# Side-chain changes in a minibinder against an Enterobacterales DNA-binding protein

Target, a DNA-binding protein from Enterobacterales (possibly one domain of it): MNTTVAINDVLQQECIILDADCQSKEQIIAKLTDLLCQTGAVTNKETFLNDVYLREELGSTGFENHIAIPHGKSVAVAKTRIAVGRLRRDIPWETIDGTKVRLVILFAVKESDKDVGHIKMLAKISIALGDEDVVDQLLHVKNREEIFHLLLSHSGA

Starting binder, 67 residues: MTDEEKKVIIIEELMKAAKGDDKLMMKLIGLKVILADAFGFEPLTPESPEKLKKEFTDTYIKLKKNQ

Here is the predicted structure of the unmutated complex.
């Protein structure tokens, strides 16, 4: 656990909610953005939210297996980070497989190309989200620490 | 680096993770398409997700034949 904790460079405990009481896409995105603002990763909430919704307008970020991966590449992102929100109940969100969304991973991406290490970590996380067994475990874990282990379960070369 | 070079690198990385499981590979391609702008591809337009999906899938098929 102590050799390469690259996920701690993109995900902080304070940016994980396991039982969010949100009823809409907009509510959970705003709540996760607030967490990213509190850590300093996002420096302007309105600018970042606008960039997230501009991306959403091009096509839904709902994926499969109750997951959505909203994101924004924005000048308002000082450090590339994610926030994880597990909802208390499924919410409507257009997904590829027709499932309602229960788990939301918001990606806040800095506009600089110099952030290669963080982009590689986001790539590893996205690989894990493609694994149904990983997602099923994410939907049922009881503590934030297990989120980190599950998101790192698929190391890429 | 060109977009074509980026696609090859991405697909090779996904192939290592999928280890020959085509169903997992198609899921991973779908995720990369959704996150394409976050991974440094050109800004998305309404038609670009389907175009990227086709291009990633074609790249996968090409690289798989060369294994």
């Amino acid at each position: 656990m102590n050799t390469t904790v690259a996920i701690n460079d993109v995900l902080q405990q304070e940016c994980i909610i396991l039982d969010a009481d949100c009823q809409s896409k907009e509510q959970i995105i705003a709540k996760l953005t607030d967490l990213l603002c509190q850590t300093g990763a996002v420096t302007n909430k309105e600018t970042f939210l606008n960039d997230v919704y501009l991306r959403e307008e091009l096509g839904s970020t709902g994926f499969e297996n109750h997951i959505a991966i909203p994101h924004g590449k924005s000048v308002a992102v000082a450090k590339t980070r994610i926030a994880v929100g597990r909802l208390r109940r499924d919410i409507p969100w257009e997904t590829i497989d027709g499932t309602k969304v229960r788990l939301v991973i918001l990606f806040a991406v800095k506009e600089s190309d110099k952030d290669v290490g963080h982009i590689k970590m986001l790539a590893k996380i996205s690989i894990a989200l493609g694994d149904e067994d990983v997602v099923d475990q994410l939907l049922h874990v009881k503590n934030r620490e297990e989120i980190f282990h599950l998101l790192l379960s698929h190391s890429g070369a | 680096m060109t977009d074509e070079e980026k696609k090859v690198i991405i697909i090779e990385e996904l192939m290592k993770a999928a280890k020959g499981d085509d169903k997992l590979m198609m899921k991973l391609i779908g995720l990369k398409v959704i996150l394409a702008d976050a991974f440094g591809f050109e800004p998305l337009t309404p038609e670009s997700p389907e175009k990227l999906k086709k291009e990633f899938t074609d790249t996968y098929i090409k690289l798989k034949k060369n294994q």

The target site combines nonpolar residues, including Phe63, Ile69, Phe107, Ile119 and Ile127, with polar His71 and charged Arg55, Glu64 and Glu132. The binder meets it mainly through helix 2, supported by helix 1 and a loop. All structures and binding effects described here are computed rather than measured. Every mutation is in the binder, and the starting design is the first lead.

## Lys27 to Leu

Lys27, in helix 2, forms salt bridges with target Glu64 and Glu132. On a quick pass, leucine seems to hurt predicted binding, so lysine stays. The mutant cannot be placed reliably on the target, leaving lost charge pairing as only a plausible explanation.

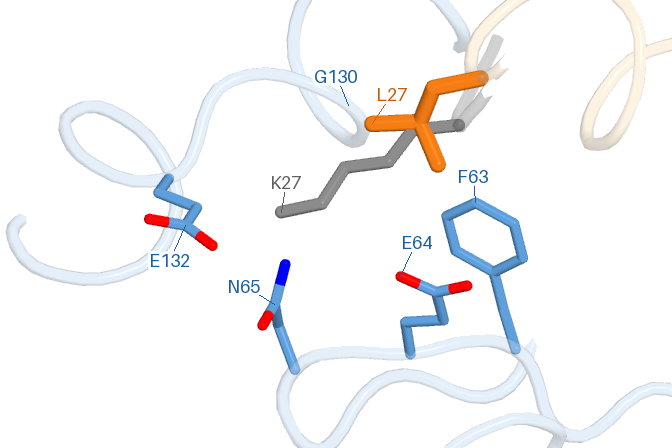
Lys27 to Leu, with the old side chain gray, the new one orange and target residues, including Glu64 and Glu132, blue. In every panel, a dashed line is a polar contact in that particular model; only those that persist from model to model count as bonds in the text.

## Ile34 to Asn

Ile34, in helix 2, rests against target Thr61, Phe63 and Ile69 and makes backbone hydrogen bonds to Arg55 and His71. The modelled interface with asparagine is likely worse than the current lead's, so isoleucine remains. No dependable bound arrangement emerges to explain why.

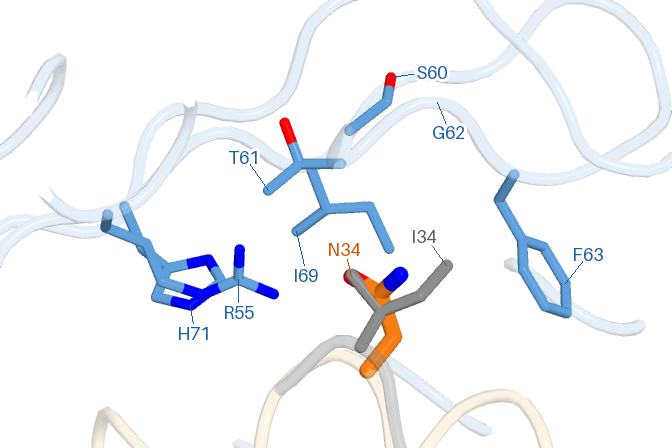
Ile34 to Asn, with target Arg55, Thr61, Phe63 and Ile69.

## Gly30 to Asp and Pro49 to Met

Gly30, in helix 2, grazes target Phe63, while Pro49, in helix 3, makes no lasting contact. This mutant outperforms the current lead in predicted binding, and both mutations carry forward. Asp30 only brushes target Ile96, as Met49 does Arg55. Replacing glycine and proline may steady the helices, but neither mutation can be credited alone.

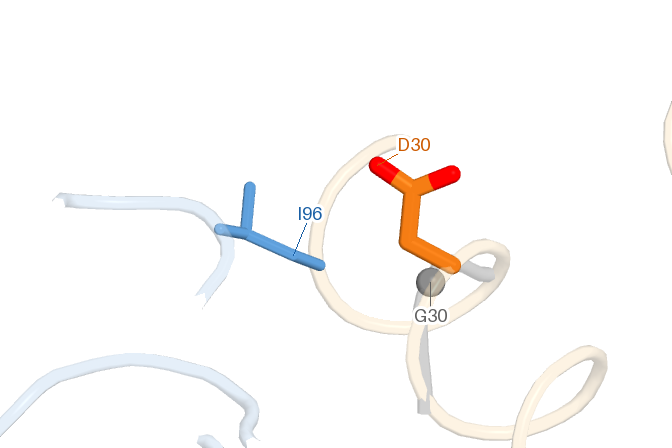
Gly30 to Asp, with target Ile96.

## Leu44 to Phe

Leu44, in a loop, lies against target Arg55. Phenylalanine seems neutral for predicted binding and is not kept. The ring also reaches target Leu58, and helix 1 gains contacts, but the extra packing brings no evident advantage.

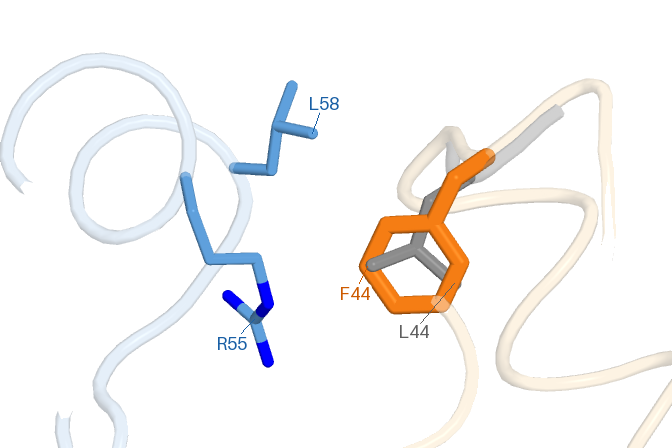
Leu44 to Phe, with target Arg55 and Leu58.

## Ala38 to Gly

Ala38, in helix 2, lightly touches target His71, Val109 and Ile119. With glycine, the computed interface is likely far worse, and the current lead stands. Gly38 no longer reaches Ile119, and binder Phe39 loses target Ala123. Removing the methyl group probably leaves a gap and loosens the helix.

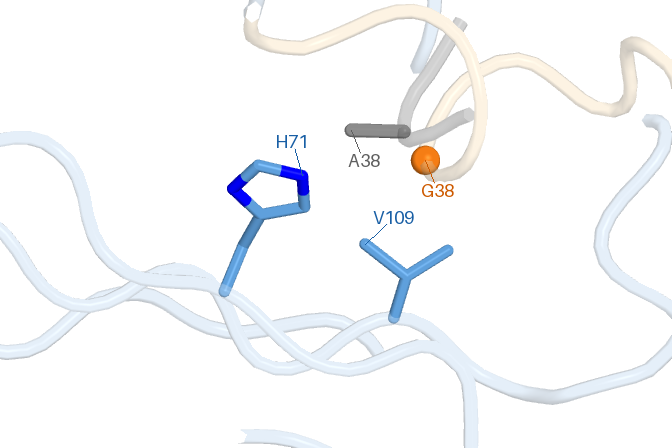
Ala38 to Gly, with target His71 and Val109.

## Ala38 to Leu

The same alanine, just within reach of target His71, Val109 and Ile119, now becomes leucine. Predicted binding far outperforms the current lead's, and the mutant takes over. Leu38 settles against target His71, Phe107 and Val109, apparently filling a largely nonpolar hollow that smaller residues leave open.

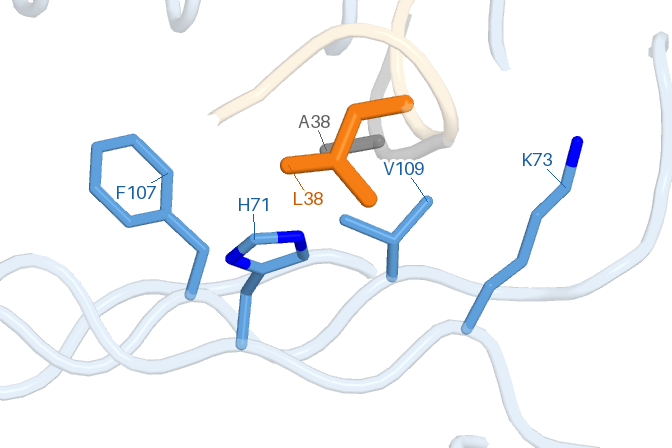
Ala38 to Leu, with target His71, Lys73, Phe107 and Val109.

## Lys32 to Val

Lys32, in helix 2, skims target Ala123 and Ser126. Valine seems to help predicted binding and is kept. It only grazes Ser126, so its own contacts explain little. The benefit may be indirect, since binder Met1 and Lys6 now meet target Ile119, although other contacts disappear.

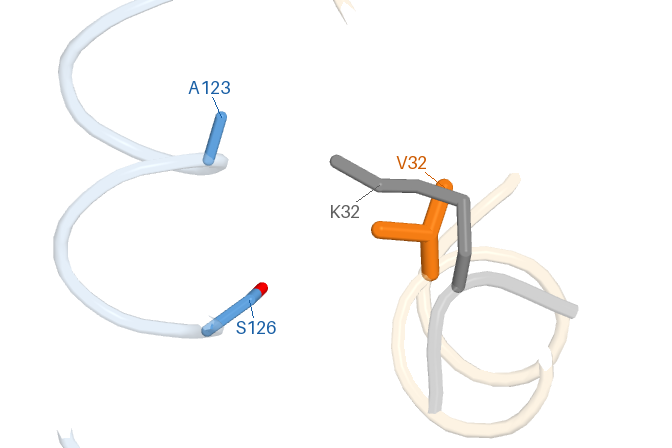
Lys32 to Val, with target Ala123 and Ser126.

## Val32 to Met

Val32 has just that faint contact with target Ser126. The predicted interface with methionine is likely worse than the current lead's, so valine stays. Met32 presses against target Ala123, while binder Glu13 loses Ala123 and binder Leu31 loses target Leu129. A long side chain here may displace its neighbours.

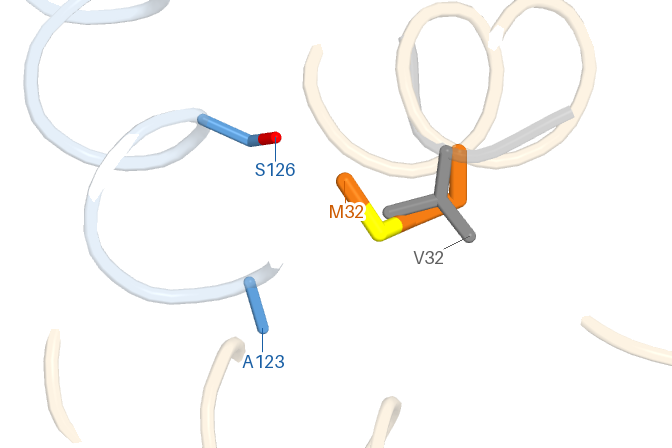
Val32 to Met, with target Ala123 and Ser126.

## Leu31 to Gln

Leu31, in helix 2, nestles among target Phe63, Ile69, Ser126 and Leu129. The glutamine mutant falls far short of the current lead in computed binding and is dropped. Gln31 hydrogen-bonds to the Ser126 backbone but loses Ile69 and Leu129. That bond probably cannot repay the cost of putting a polar amide in a hydrophobic patch.

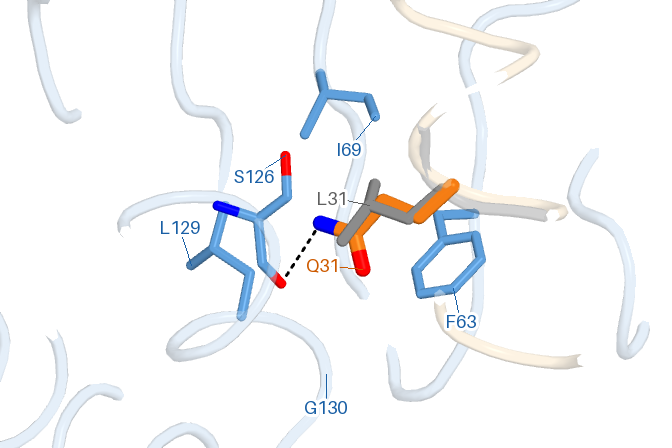
Leu31 to Gln, with target Phe63, Ile69, Ser126 and Leu129.

## Ile34 to Glu

In the current lead, Ile34 contacts target Thr61, Phe63 and Ile69, with a backbone hydrogen bond to Arg55. Glutamate seems to leave predicted binding about level and is not adopted. Glu34 keeps Phe63 and Ile69 and forms a salt bridge with Arg55, while binder Asp37 loses its own bridge to that arginine. One charge pair may simply replace another.

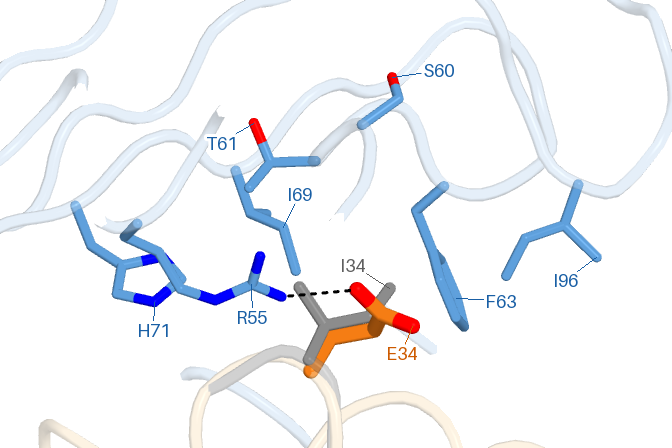
Ile34 to Glu, with target Arg55, Phe63, Ile69 and His71.

## Ile34 to Val

Valine trims a carbon from the side chain that meets target Thr61, Phe63 and Ile69. The modelled interface is likely equal to that of the current lead, which stays. Val34 loses Phe63 but retains the other contacts, including the backbone bond to Arg55, and these appear sufficient.

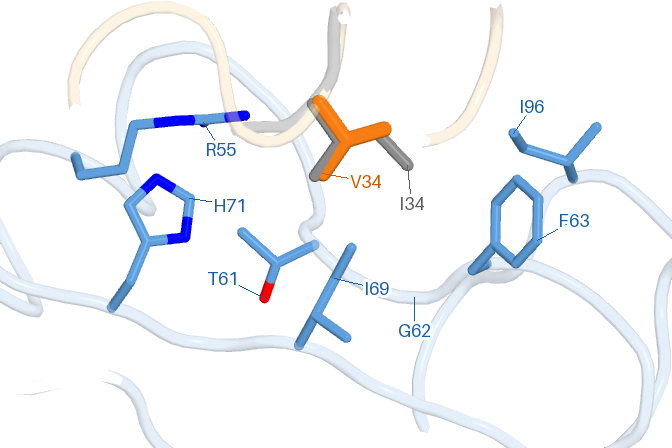
Ile34 to Val, with target Arg55, Thr61, Phe63 and Ile69.

## Glu13 to Phe

Glu13, in helix 1, lies against target Ala123 and forms a salt bridge with Lys120. The phenylalanine mutant parallels the current lead in predicted binding and is set aside. Its ring spans target Lys120, Ala123, Lys124 and Ile127, so broader packing may offset the lost salt bridge.

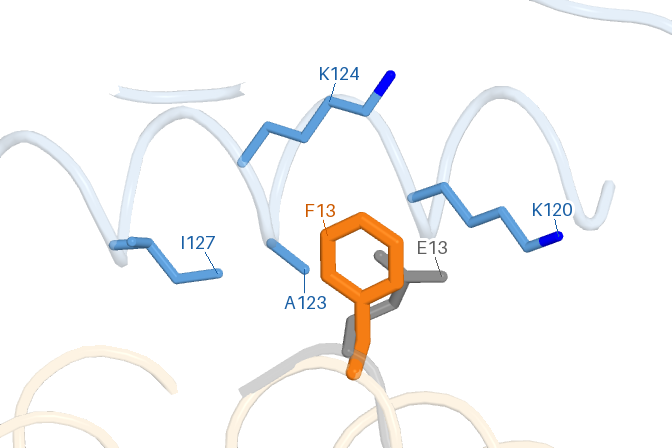
Glu13 to Phe, with target Lys120, Ala123, Lys124 and Ile127.

## Glu13 to Lys and Phe39 to Glu

Glu13 pairs with target Lys120, while Phe39, in helix 2, covers target Ile119 and Leu122. Together the mutations seem to hurt predicted binding severely, and neither is kept. Lys13 loses the salt bridge, and Glu39 puts a negative charge against nonpolar residues and near target Asp115. Either change, or both, could be responsible.

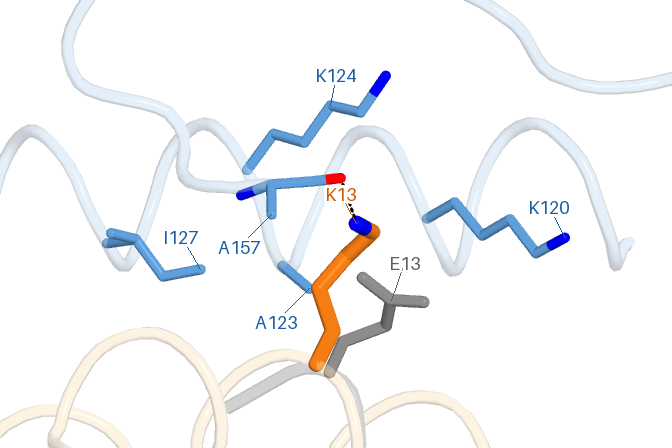
Glu13 to Lys, with target Lys120, Ala123 and Lys124.

## Lys27 to Phe

Lys27 now runs along target Phe63, Glu64 and Gly130, hydrogen-bonds to the Gly130 backbone and pairs with Glu132. With phenylalanine, the computed interface is likely far worse, so the current lead holds. The ring preserves that packing but makes neither polar bond, suggesting that lysine's charged tip is what matters.

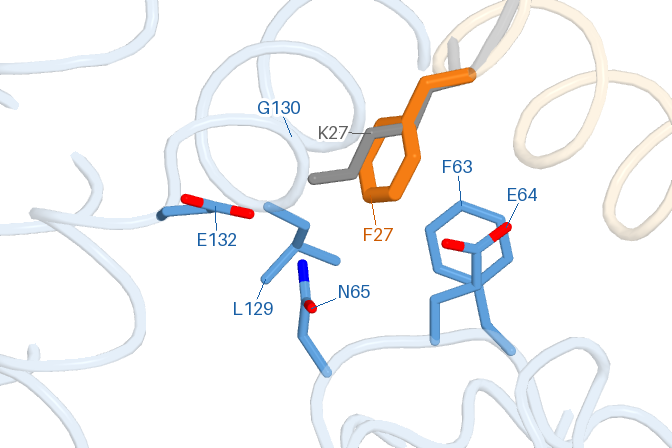
Lys27 to Phe, with target Phe63, Glu64, Gly130 and Glu132.

## Ala17 to Leu and Lys27 to Tyr

Ala17, in helix 1, touches target Ile127, and Lys27 bonds to target Gly130 and Glu132. This mutant greatly underperforms the current lead in predicted binding and is discarded. Leu17 still meets Ile127, while Tyr27 loses both polar bonds. That loss is a likely cause, though an effect of Leu17 cannot be excluded.

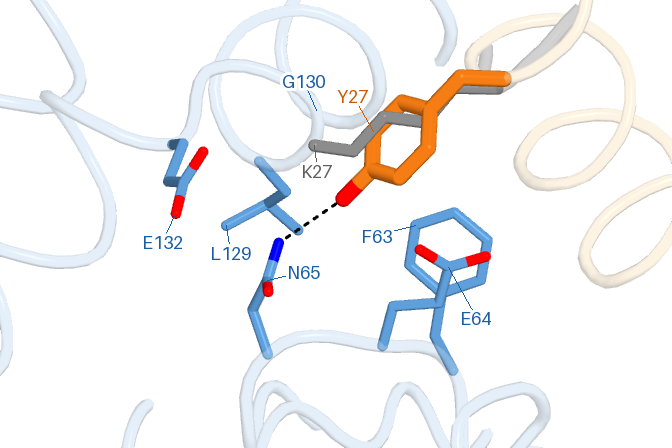
Lys27 to Tyr, with target Phe63, Glu64, Gly130 and Glu132.

## Lys27 to Phe and Asp37 to Phe

Lys27 pairs with target Glu132, while Asp37, also in helix 2, pairs with target Arg55 and hydrogen-bonds to His71. The two phenylalanines seem to weaken predicted binding sharply and are not retained. Both rings lie against the target, but the side-chain polar bonds vanish. Lys27 to Phe is already very costly alone, so the effect at position 37 is unresolved.

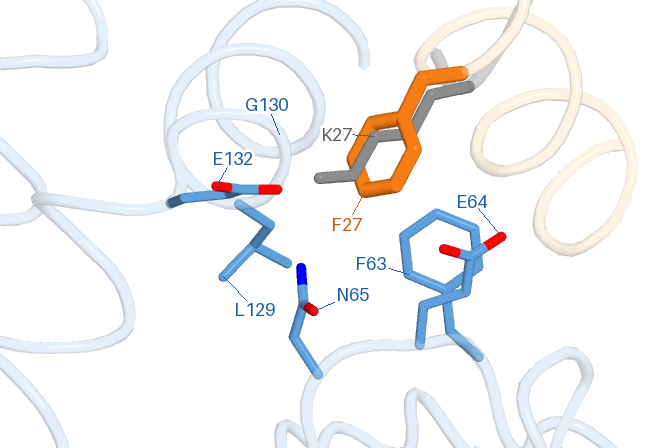
Lys27 to Phe, with target Phe63, Gly130 and Glu132.

## Leu35 to Met

Leu35, in helix 2, sits against target Ile69, His71 and Phe107. The predicted interface with methionine likely matches the current lead's, and leucine stays. Met35 keeps Ile69 and Phe107 but not His71, suggesting that a similarly sized hydrophobic chain can serve.

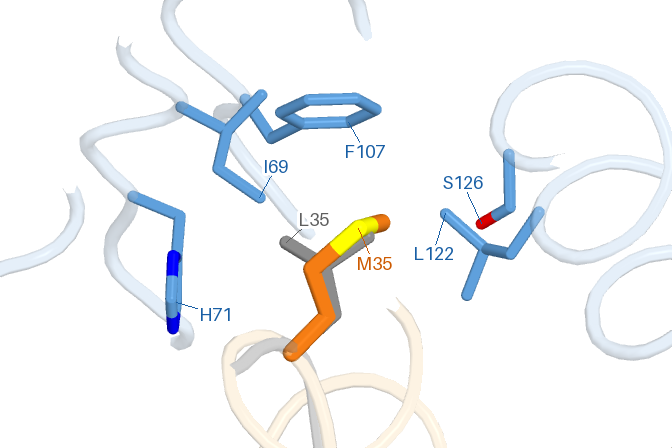
Leu35 to Met, with target Ile69, His71 and Phe107.

## Leu24 to Lys

Leu24, in helix 2, scarcely reaches target Gly130. The lysine mutant's modelled binding parallels that of the current lead, which remains. Lys24 only brushes target Asp131, so this position probably lies too far out to contribute much.

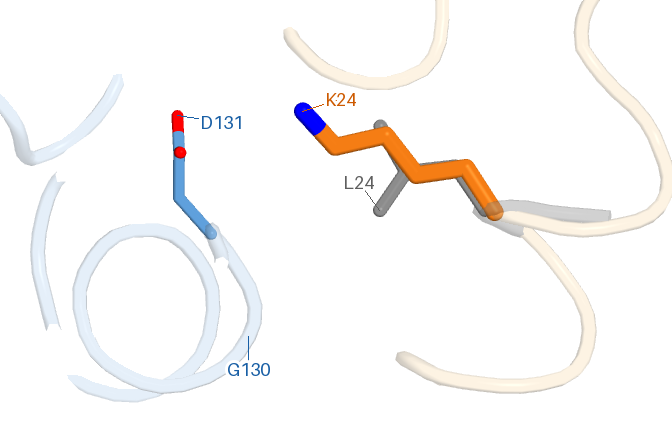
Leu24 to Lys, with target Gly130 and Asp131.

## The final design

Best design overall: MTDEEKKVIIIEELMKAAKGDDKLMMKLIDLVVILADLFGFEPLTPESMEKLKKEFTDTYIKLKKNQ

It carries Gly30 to Asp, Lys32 to Val, Ala38 to Leu and Pro49 to Met. Its predicted binding is far better than the starting design's, and its interface is modelled with confidence.

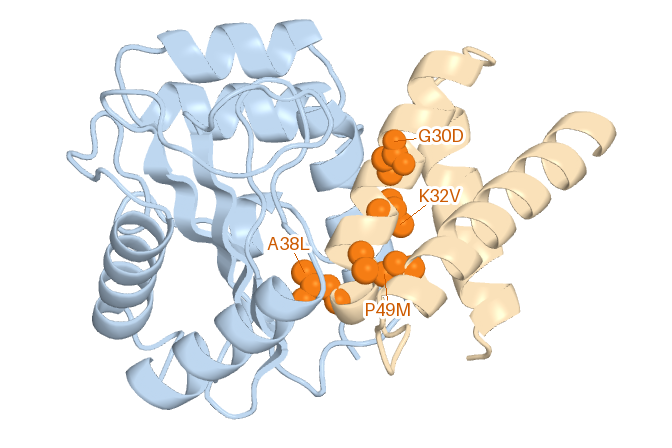
The final complex, with the target pale blue, the binder pale orange and side chains that differ from the start as orange spheres.

## What this target wants from a binder

The predictions favor a hydrophobic face on helix 2: leucine at 31 against target Phe63, Ile69 and Leu129, leucine or methionine at 35, and leucine at 38 against target His71, Phe107 and Val109. They also favor lysine at 27, reaching target Gly130 and Glu132, and compact valine at 32. Binder Asp30 and Met49 are supported only as a pair. Binder Asp37 and Phe39 suit their charged and nonpolar surroundings, respectively, though neither is tested alone.

There is more latitude at binder positions 13, 24 and 44. Position 34 accepts isoleucine, valine or glutamate, although asparagine fares worse in the starting design. The predictions argue against leucine or aromatics at 27, glutamine at 31, methionine at 32, glycine at 38, and Lys13 combined with Glu39. Added bulk is favored where it appears to fill a hollow, as at 38, but extra contacts alone do not ensure better predicted binding.